Biochemist: This site on the DUF6916 domain-containing protein from a Chloroflexota bacterium mixes exposed hydrophobic side chains with polar groups and open strand backbone. How does a binder cover the greasy parts without stranding hydrogen-bonding groups? We have a 68-residue minibinder to start from.

Target: MSDDLTRDTFAPHIGTRFAVTSASTTAVELELVEVTDIGDGNRGLNFRLLFRGPRETTLGQGTVELEHPEIGAVALFIVPVGADPAGVQYEVVFNRLPLQR

Starting binder: RRFRIEREEVLELAGERVVEVTAVDLDDGGRPFRVALVPLPDGTAEAYDHRYADDPDFLLEIAQEVFQ

Structure prediction before any mutation:
Amino acid sequence: MSDDLTRDTFAPHIGTRFAVTSASTTAVELELVEVTDIGDGNRGLNFRLLFRGPRETTLGQGTVELEHPEIGAVALFIVPVGADPAGVQYEVVFNRLPLQR
Amino acid sequence: RRFRIEREEVLELAGERVVEVTAVDLDDGGRPFRVALVPLPDGTAEAYDHRYADDPDFLLEIAQEVFQ
């Protein structure tokens, strides 16, 4: 059984770095800079992450594997949403859906 | 129906089976979008998108088509 991801999985780790482990040749780390609720937050199950990566390396939209020393390995769908002198911003939008009823 | 699924791609990342869905939004001129879905044993699914964060019913319709 895999661990269920929630806002609280990430919120204690704002300001820390996640290593991109699905990229083949480039050592890229993303810094987690924001964790926010979407709407009423759905008890921490609907949330947004903002990462900042190096300006010199832009990852495309897609699902990547990230590794964090406290969280372990996670798969997240990242979308590049901006860039400034501090780096490239990537957004993750997470919703939990009641698939079966 | 508001969407048409163009492609499904299964990835194995971080010990998860992730289904990336490429679809078009028929109410938005056929605009392409992508969502990543992870079905969970408790009957829910994780959904990752960029533009439909405030429309979980739409995301649910997509997930139900993929996993039914």

Structural biologist: All the structures and outcomes here are computed predictions, with no measurement behind them. The binder's fourth strand pairs with the target backbone around Asn95 and Leu97. Its sheet covers target Thr63 and Phe77, and its helix lies against target Leu97 to Leu99.

Biochemist: Binder Glu46, on that fourth strand, rests against target Phe94. What does Glu46Gln do?

Structural biologist: It is predicted to stabilize the complex, and becomes the running best. Gln46 keeps Phe94 and adds a hydrogen bond to target Arg96. Elsewhere, binder Arg34 and Ala53 gain bonds to target Gln61 and Asn95, while binder Tyr48 loses one to target Ala75. A neutral amide is probably cheaper than a carboxylate to bury beside an aromatic ring.

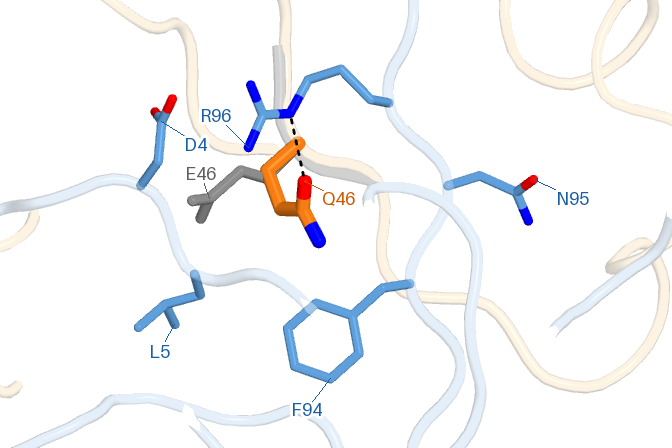
Glu46Gln near target Phe94, Asn95 and Arg96, with the old side chain gray, the new one orange and target residues blue. In every panel, a dashed line is a polar contact in that particular model; the text follows the consensus of the predictions, so the two can differ.

Biochemist: Binder Asp49, in the loop after that strand, makes a backbone hydrogen bond with target Val93, and helix residue Gln64 grazes target Leu99. What about Asp49Leu/Gln64Ser?

Structural biologist: That mutant ranks far lower. Leu49 only brushes Val93, without the bond, and Ser64 remains marginal at Leu99. Leucine may suit the loop poorly, or serine may weaken the helix, but the two effects cannot be separated.

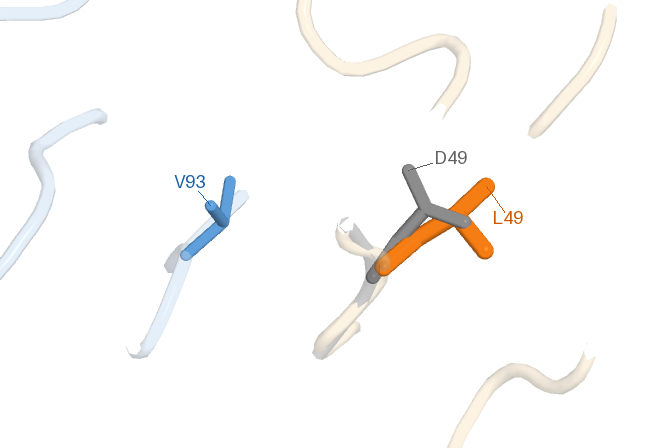
Asp49Leu beside target Val93.

Biochemist: Binder Tyr48, on the fourth strand, lies among target Leu76, Phe77, Val92 and Phe94. How does Tyr48Leu fare?

Structural biologist: It is predicted to destabilize the complex. Leu48 contacts the same residues except Val92. Being hydrophobic is evidently not enough, and a shorter, branched side chain may fit this patch less well.

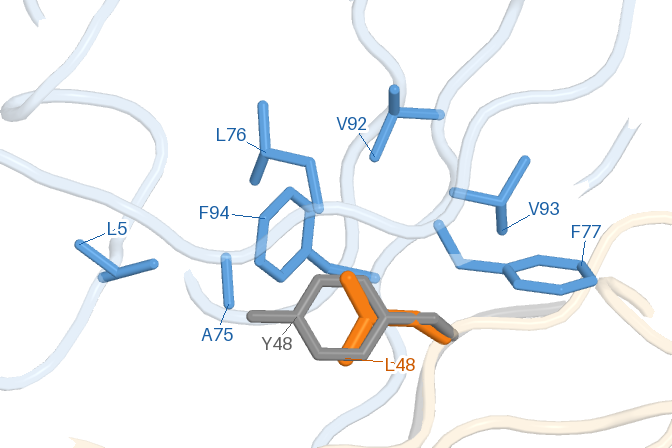
Tyr48Leu among target Leu76, Phe77, Val92 and Phe94.

Biochemist: Binder Ala45 pairs its backbone with target Leu97 and touches Leu99, while loop residue Asp54 skims target Ile38. What happens with Ala45Val/Asp54Asn?

Structural biologist: The pair ranks higher and joins Gln46 in the running best. Val45 keeps alanine's contacts, and Asn54 lightly touches target Ile38 and Gly39. Valine favors strands and offers more nonpolar surface, which could help, but neither substitution can take the credit alone.

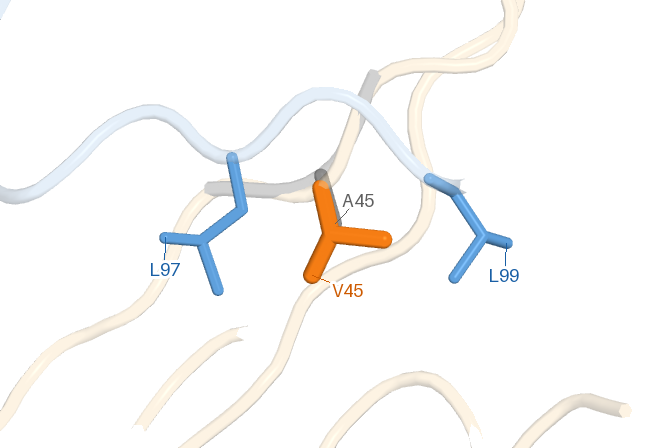
Ala45Val beside target Leu97 and Leu99.

Biochemist: Binder Asp49 now bonds to target Asn95 as well as the Val93 backbone. And Asp49Asn?

Structural biologist: The ranking is essentially unchanged, so aspartate stays. Asn49 preserves both interactions, which suggests that the charge matters little here.

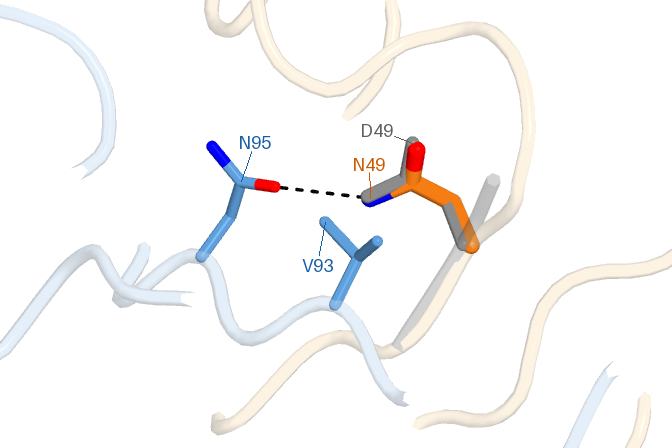
Asp49Asn beside target Val93 and Asn95.

Biochemist: Near the end of the binder's helix, Phe67 makes only glancing contact with target Leu99. What does Phe67Arg give?

Structural biologist: A large predicted destabilization. Arg67 just reaches target Leu99 and Gln100, and binder Asp49 loses its bond to Asn95. Such light contacts hardly explain the drop. Perhaps the ring helps seat the helix in a way that a flexible, charged chain cannot.

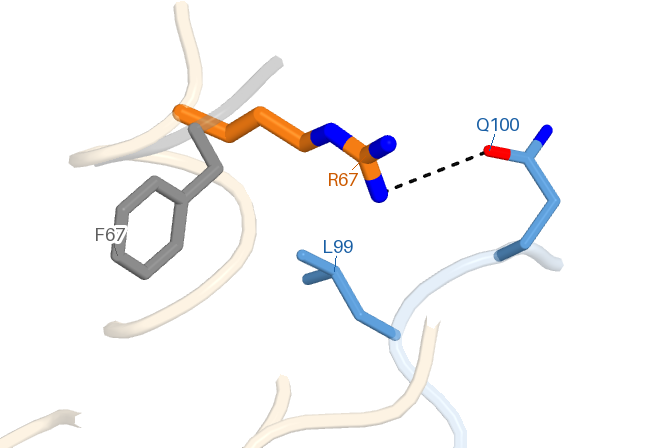
Phe67Arg near target Leu99 and Gln100.

Biochemist: Binder Gln46 currently touches target Phe94 and hydrogen-bonds to Arg96 and the Asn95 backbone. What about Gln46Asn?

Structural biologist: It ranks far below the running best. Asn46 holds on to Arg96 but loses Phe94 and the Asn95 bond, and its neighbors Ala47 and Tyr48 also shed contacts. The amide is the same, so it probably needs glutamine's extra methylene to reach its partners.

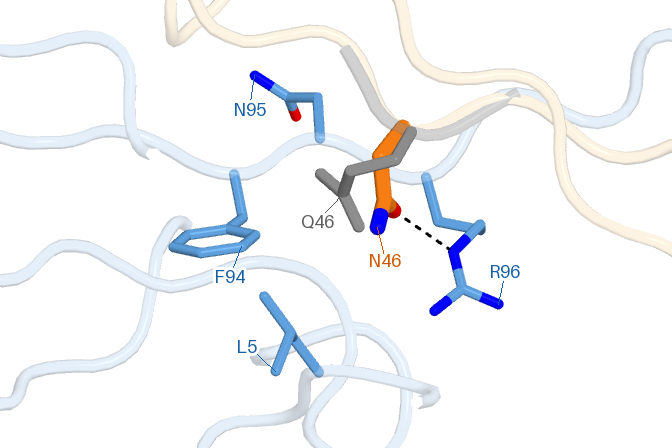
Gln46Asn near target Phe94, Asn95 and Arg96.

Biochemist: Binder Asp49 still has its bonds to target Val93 and Asn95. How does Asp49Ser compare?

Structural biologist: Serine is predicted to stabilize the complex and is carried forward. Yet Ser49 only skims those residues, and binder His50 loses a bond to target Glu91, so the contacts don't explain the gain. Since asparagine changed little, removing the charge seems insufficient. A smaller side chain may let the loop settle more comfortably.

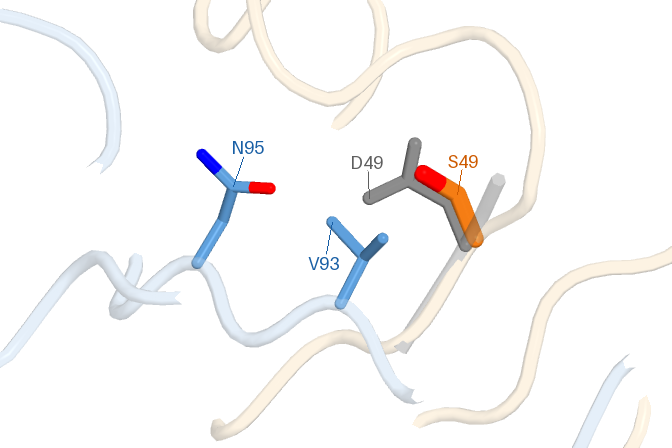
Asp49Ser beside target Val93 and Asn95.

Biochemist: Binder Ala14, in the loop after the first strand, nestles against target Glu65, Ala73, Val74 and Ala75, with a backbone bond to Glu65. What does Ala14Ile do?

Structural biologist: It makes no appreciable difference, and alanine is retained. Ile14 touches the same residues but loses the bond, and nearby binder Leu13 shifts from target Val64 toward Ala75. Added nonpolar surface may simply offset the disturbance.

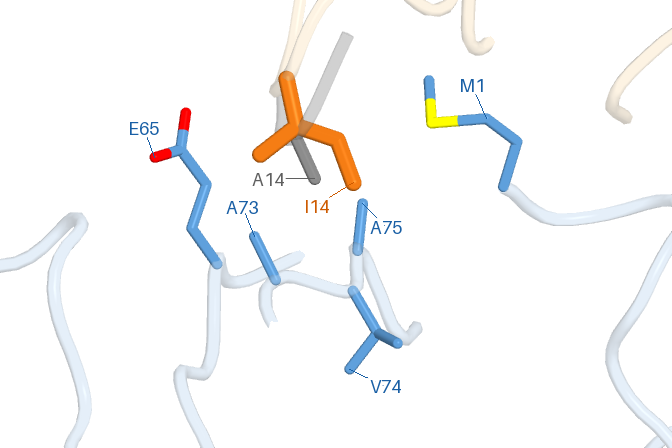
Ala14Ile against target Glu65, Ala73, Val74 and Ala75.

Biochemist: Binder loop residue His50 leans on target Val79. And His50Ala?

Structural biologist: That one ranks lower. Ala50 still reaches Val79, but binder Ala53 loses its contact with target Ile38 and its bond to Asn95. Binder Arg51 gains a salt bridge to target Glu91 while also nearing target Arg48. The loop appears to rearrange, perhaps because a methyl group supports it less well than a ring.

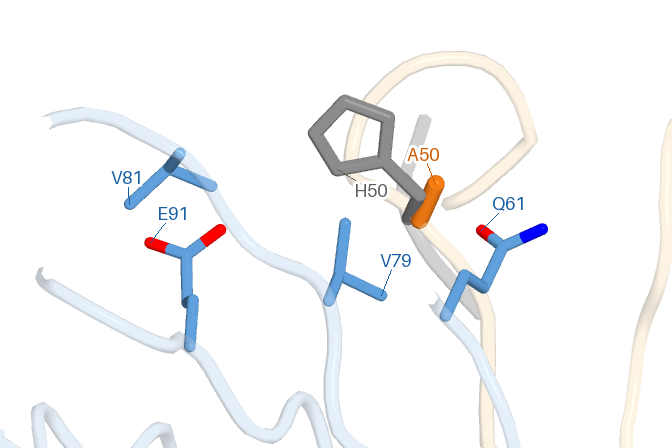
His50Ala near target Val79, Val81 and Glu91.

Biochemist: From the binder's helix, Leu59 meets target Asn95 and Leu97. What happens with Leu59Tyr?

Structural biologist: The complex is predicted to be strongly destabilized. Tyr59 keeps Leu97 but loses Asn95, and binder Ala53 leaves target Ile38. New hydrogen bonds from binder Ser49 and His50 do not compensate. The rigid ring is probably too bulky for this space.

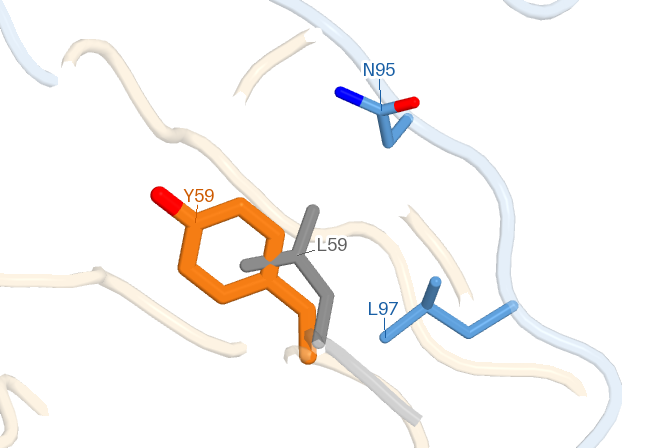
Leu59Tyr beside target Asn95 and Leu97.

Biochemist: In the running best, binder Tyr48 again bonds to the target Ala75 backbone, besides touching Leu76, Phe77, Val92 and Phe94. What about Tyr48Gln?

Structural biologist: It ranks about level, so tyrosine stays. Gln48 gives up Val92 but keeps the other contacts, and bonds to the backbones of both Ala75 and Phe77. Leucine also lost Val92 and fared worse, so a polar tip that satisfies target backbone may make up for the missing ring.

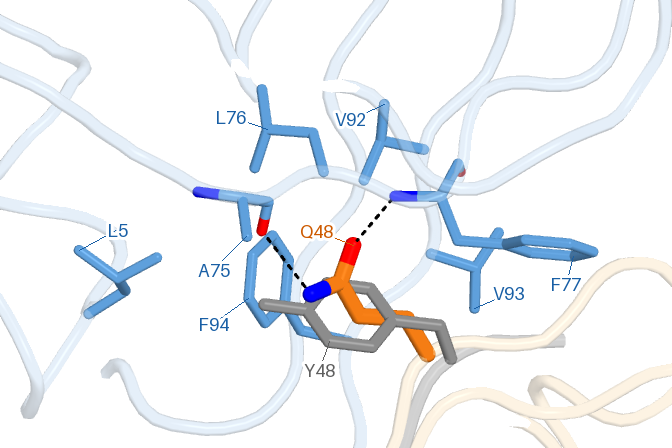
Tyr48Gln among target Ala75, Leu76, Phe77 and Phe94.

Biochemist: With binder Tyr48 still spanning that patch and bonding to Ala75, what does Tyr48Ala give?

Structural biologist: A lower ranking. Ala48 touches only target Phe77, and binder Gln46 loses its bonds to Asn95 and Arg96. Truncation likely leaves the patch uncovered and unsettles the neighboring strand residues.

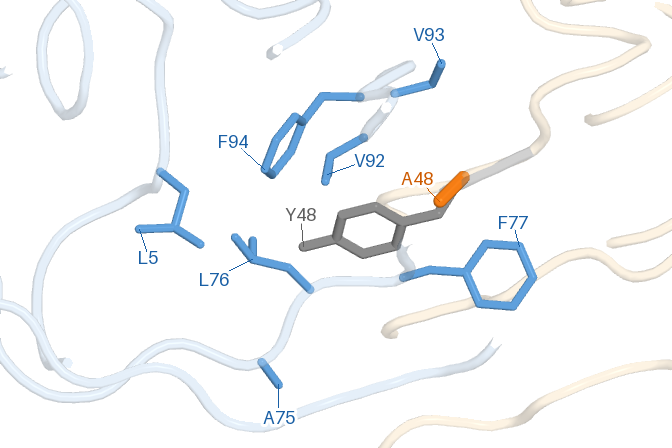
Tyr48Ala facing target Leu76, Phe77, Val92 and Phe94.

Biochemist: Binder His50 remains against target Val79. How does His50Phe do?

Structural biologist: Predicted stability is much the same, and histidine is kept. Phe50 contacts Val79 and extends to target Val81. Taken with alanine, this suggests that a ring's bulk matters more here than histidine's polar nitrogens.

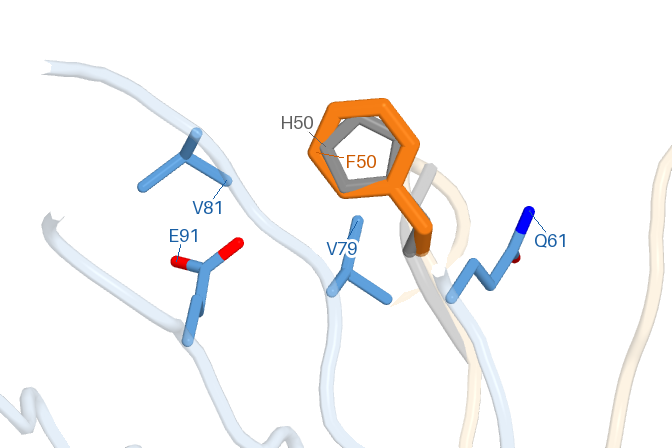
His50Phe near target Val79 and Val81.

Biochemist: What about Tyr48Val, replacing the binder ring that lies between target Leu76 and Phe94 and bonds to Ala75?

Structural biologist: It ranks much lower. Val48 touches target Phe77, Val93 and Phe94, but misses Leu76, Val92 and the Ala75 bond. Binder Gln46 loses its hydrogen bonds, and Ala14 its bond to Glu65. Valine lacks both reach and a polar tip, and its branching near the backbone may explain why it costs more than alanine.

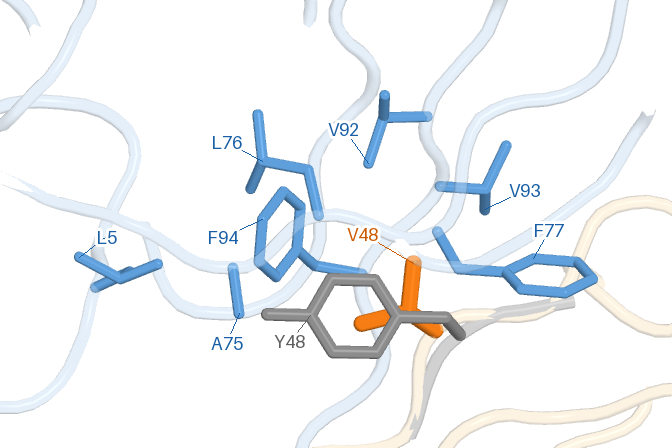
Tyr48Val facing target Phe77, Val93 and Phe94.

Biochemist: On the binder's third strand, Arg34 lies against target Phe77 and bonds to the Gln61 backbone. And Arg34Leu?

Structural biologist: Leucine is predicted to destabilize the complex. It keeps Phe77 but cannot make the Gln61 bond, and binder Glu20 loses its own Phe77 contact. Arginine probably suits this spot because it can cover the ring and still donate a hydrogen bond.

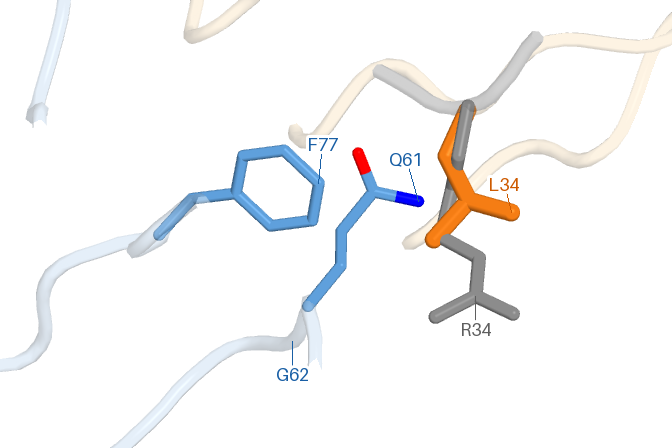
Arg34Leu near target Gln61, Gly62 and Phe77.

Biochemist: Which design comes out best overall?

Structural biologist: The one carrying Ala45Val/Glu46Gln/Asp49Ser/Asp54Asn. It ranks far above the start, and its interface is confidently predicted.

Final binder: RRFRIEREEVLELAGERVVEVTAVDLDDGGRPFRVALVPLPDGTVQAYSHRYANDPDFLLEIAQEVFQ

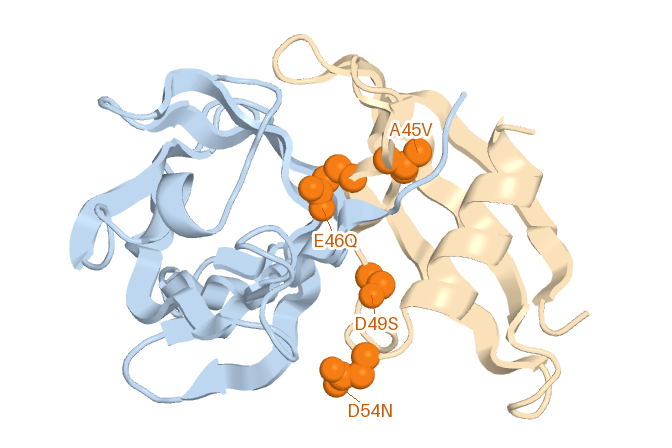
The final complex, with the target pale blue, the binder pale orange and side chains that differ from the start as orange spheres.

Biochemist: So what does this target want from a binder?

Structural biologist: The predictions favor a strand that pairs with target Asn95 and Leu97, here through binder Ala47 and Val45, surrounded by long side chains with polar tips. On the binder, that means glutamine at 46 for target Phe94 and Arg96, tyrosine or glutamine at 48 for the patch around Leu76 and Phe77, and arginine at 34 for Phe77 and Gln61. They also favor serine at 49, a ring at 50, leucine at 59 and phenylalanine at 67. Val45 and Asn54 are supported only as a pair, and extra bulk at 14 brings no gain. They disfavor shortening 46 or 50, aliphatic replacements at 34 or 48, tyrosine at 59 and arginine at 67.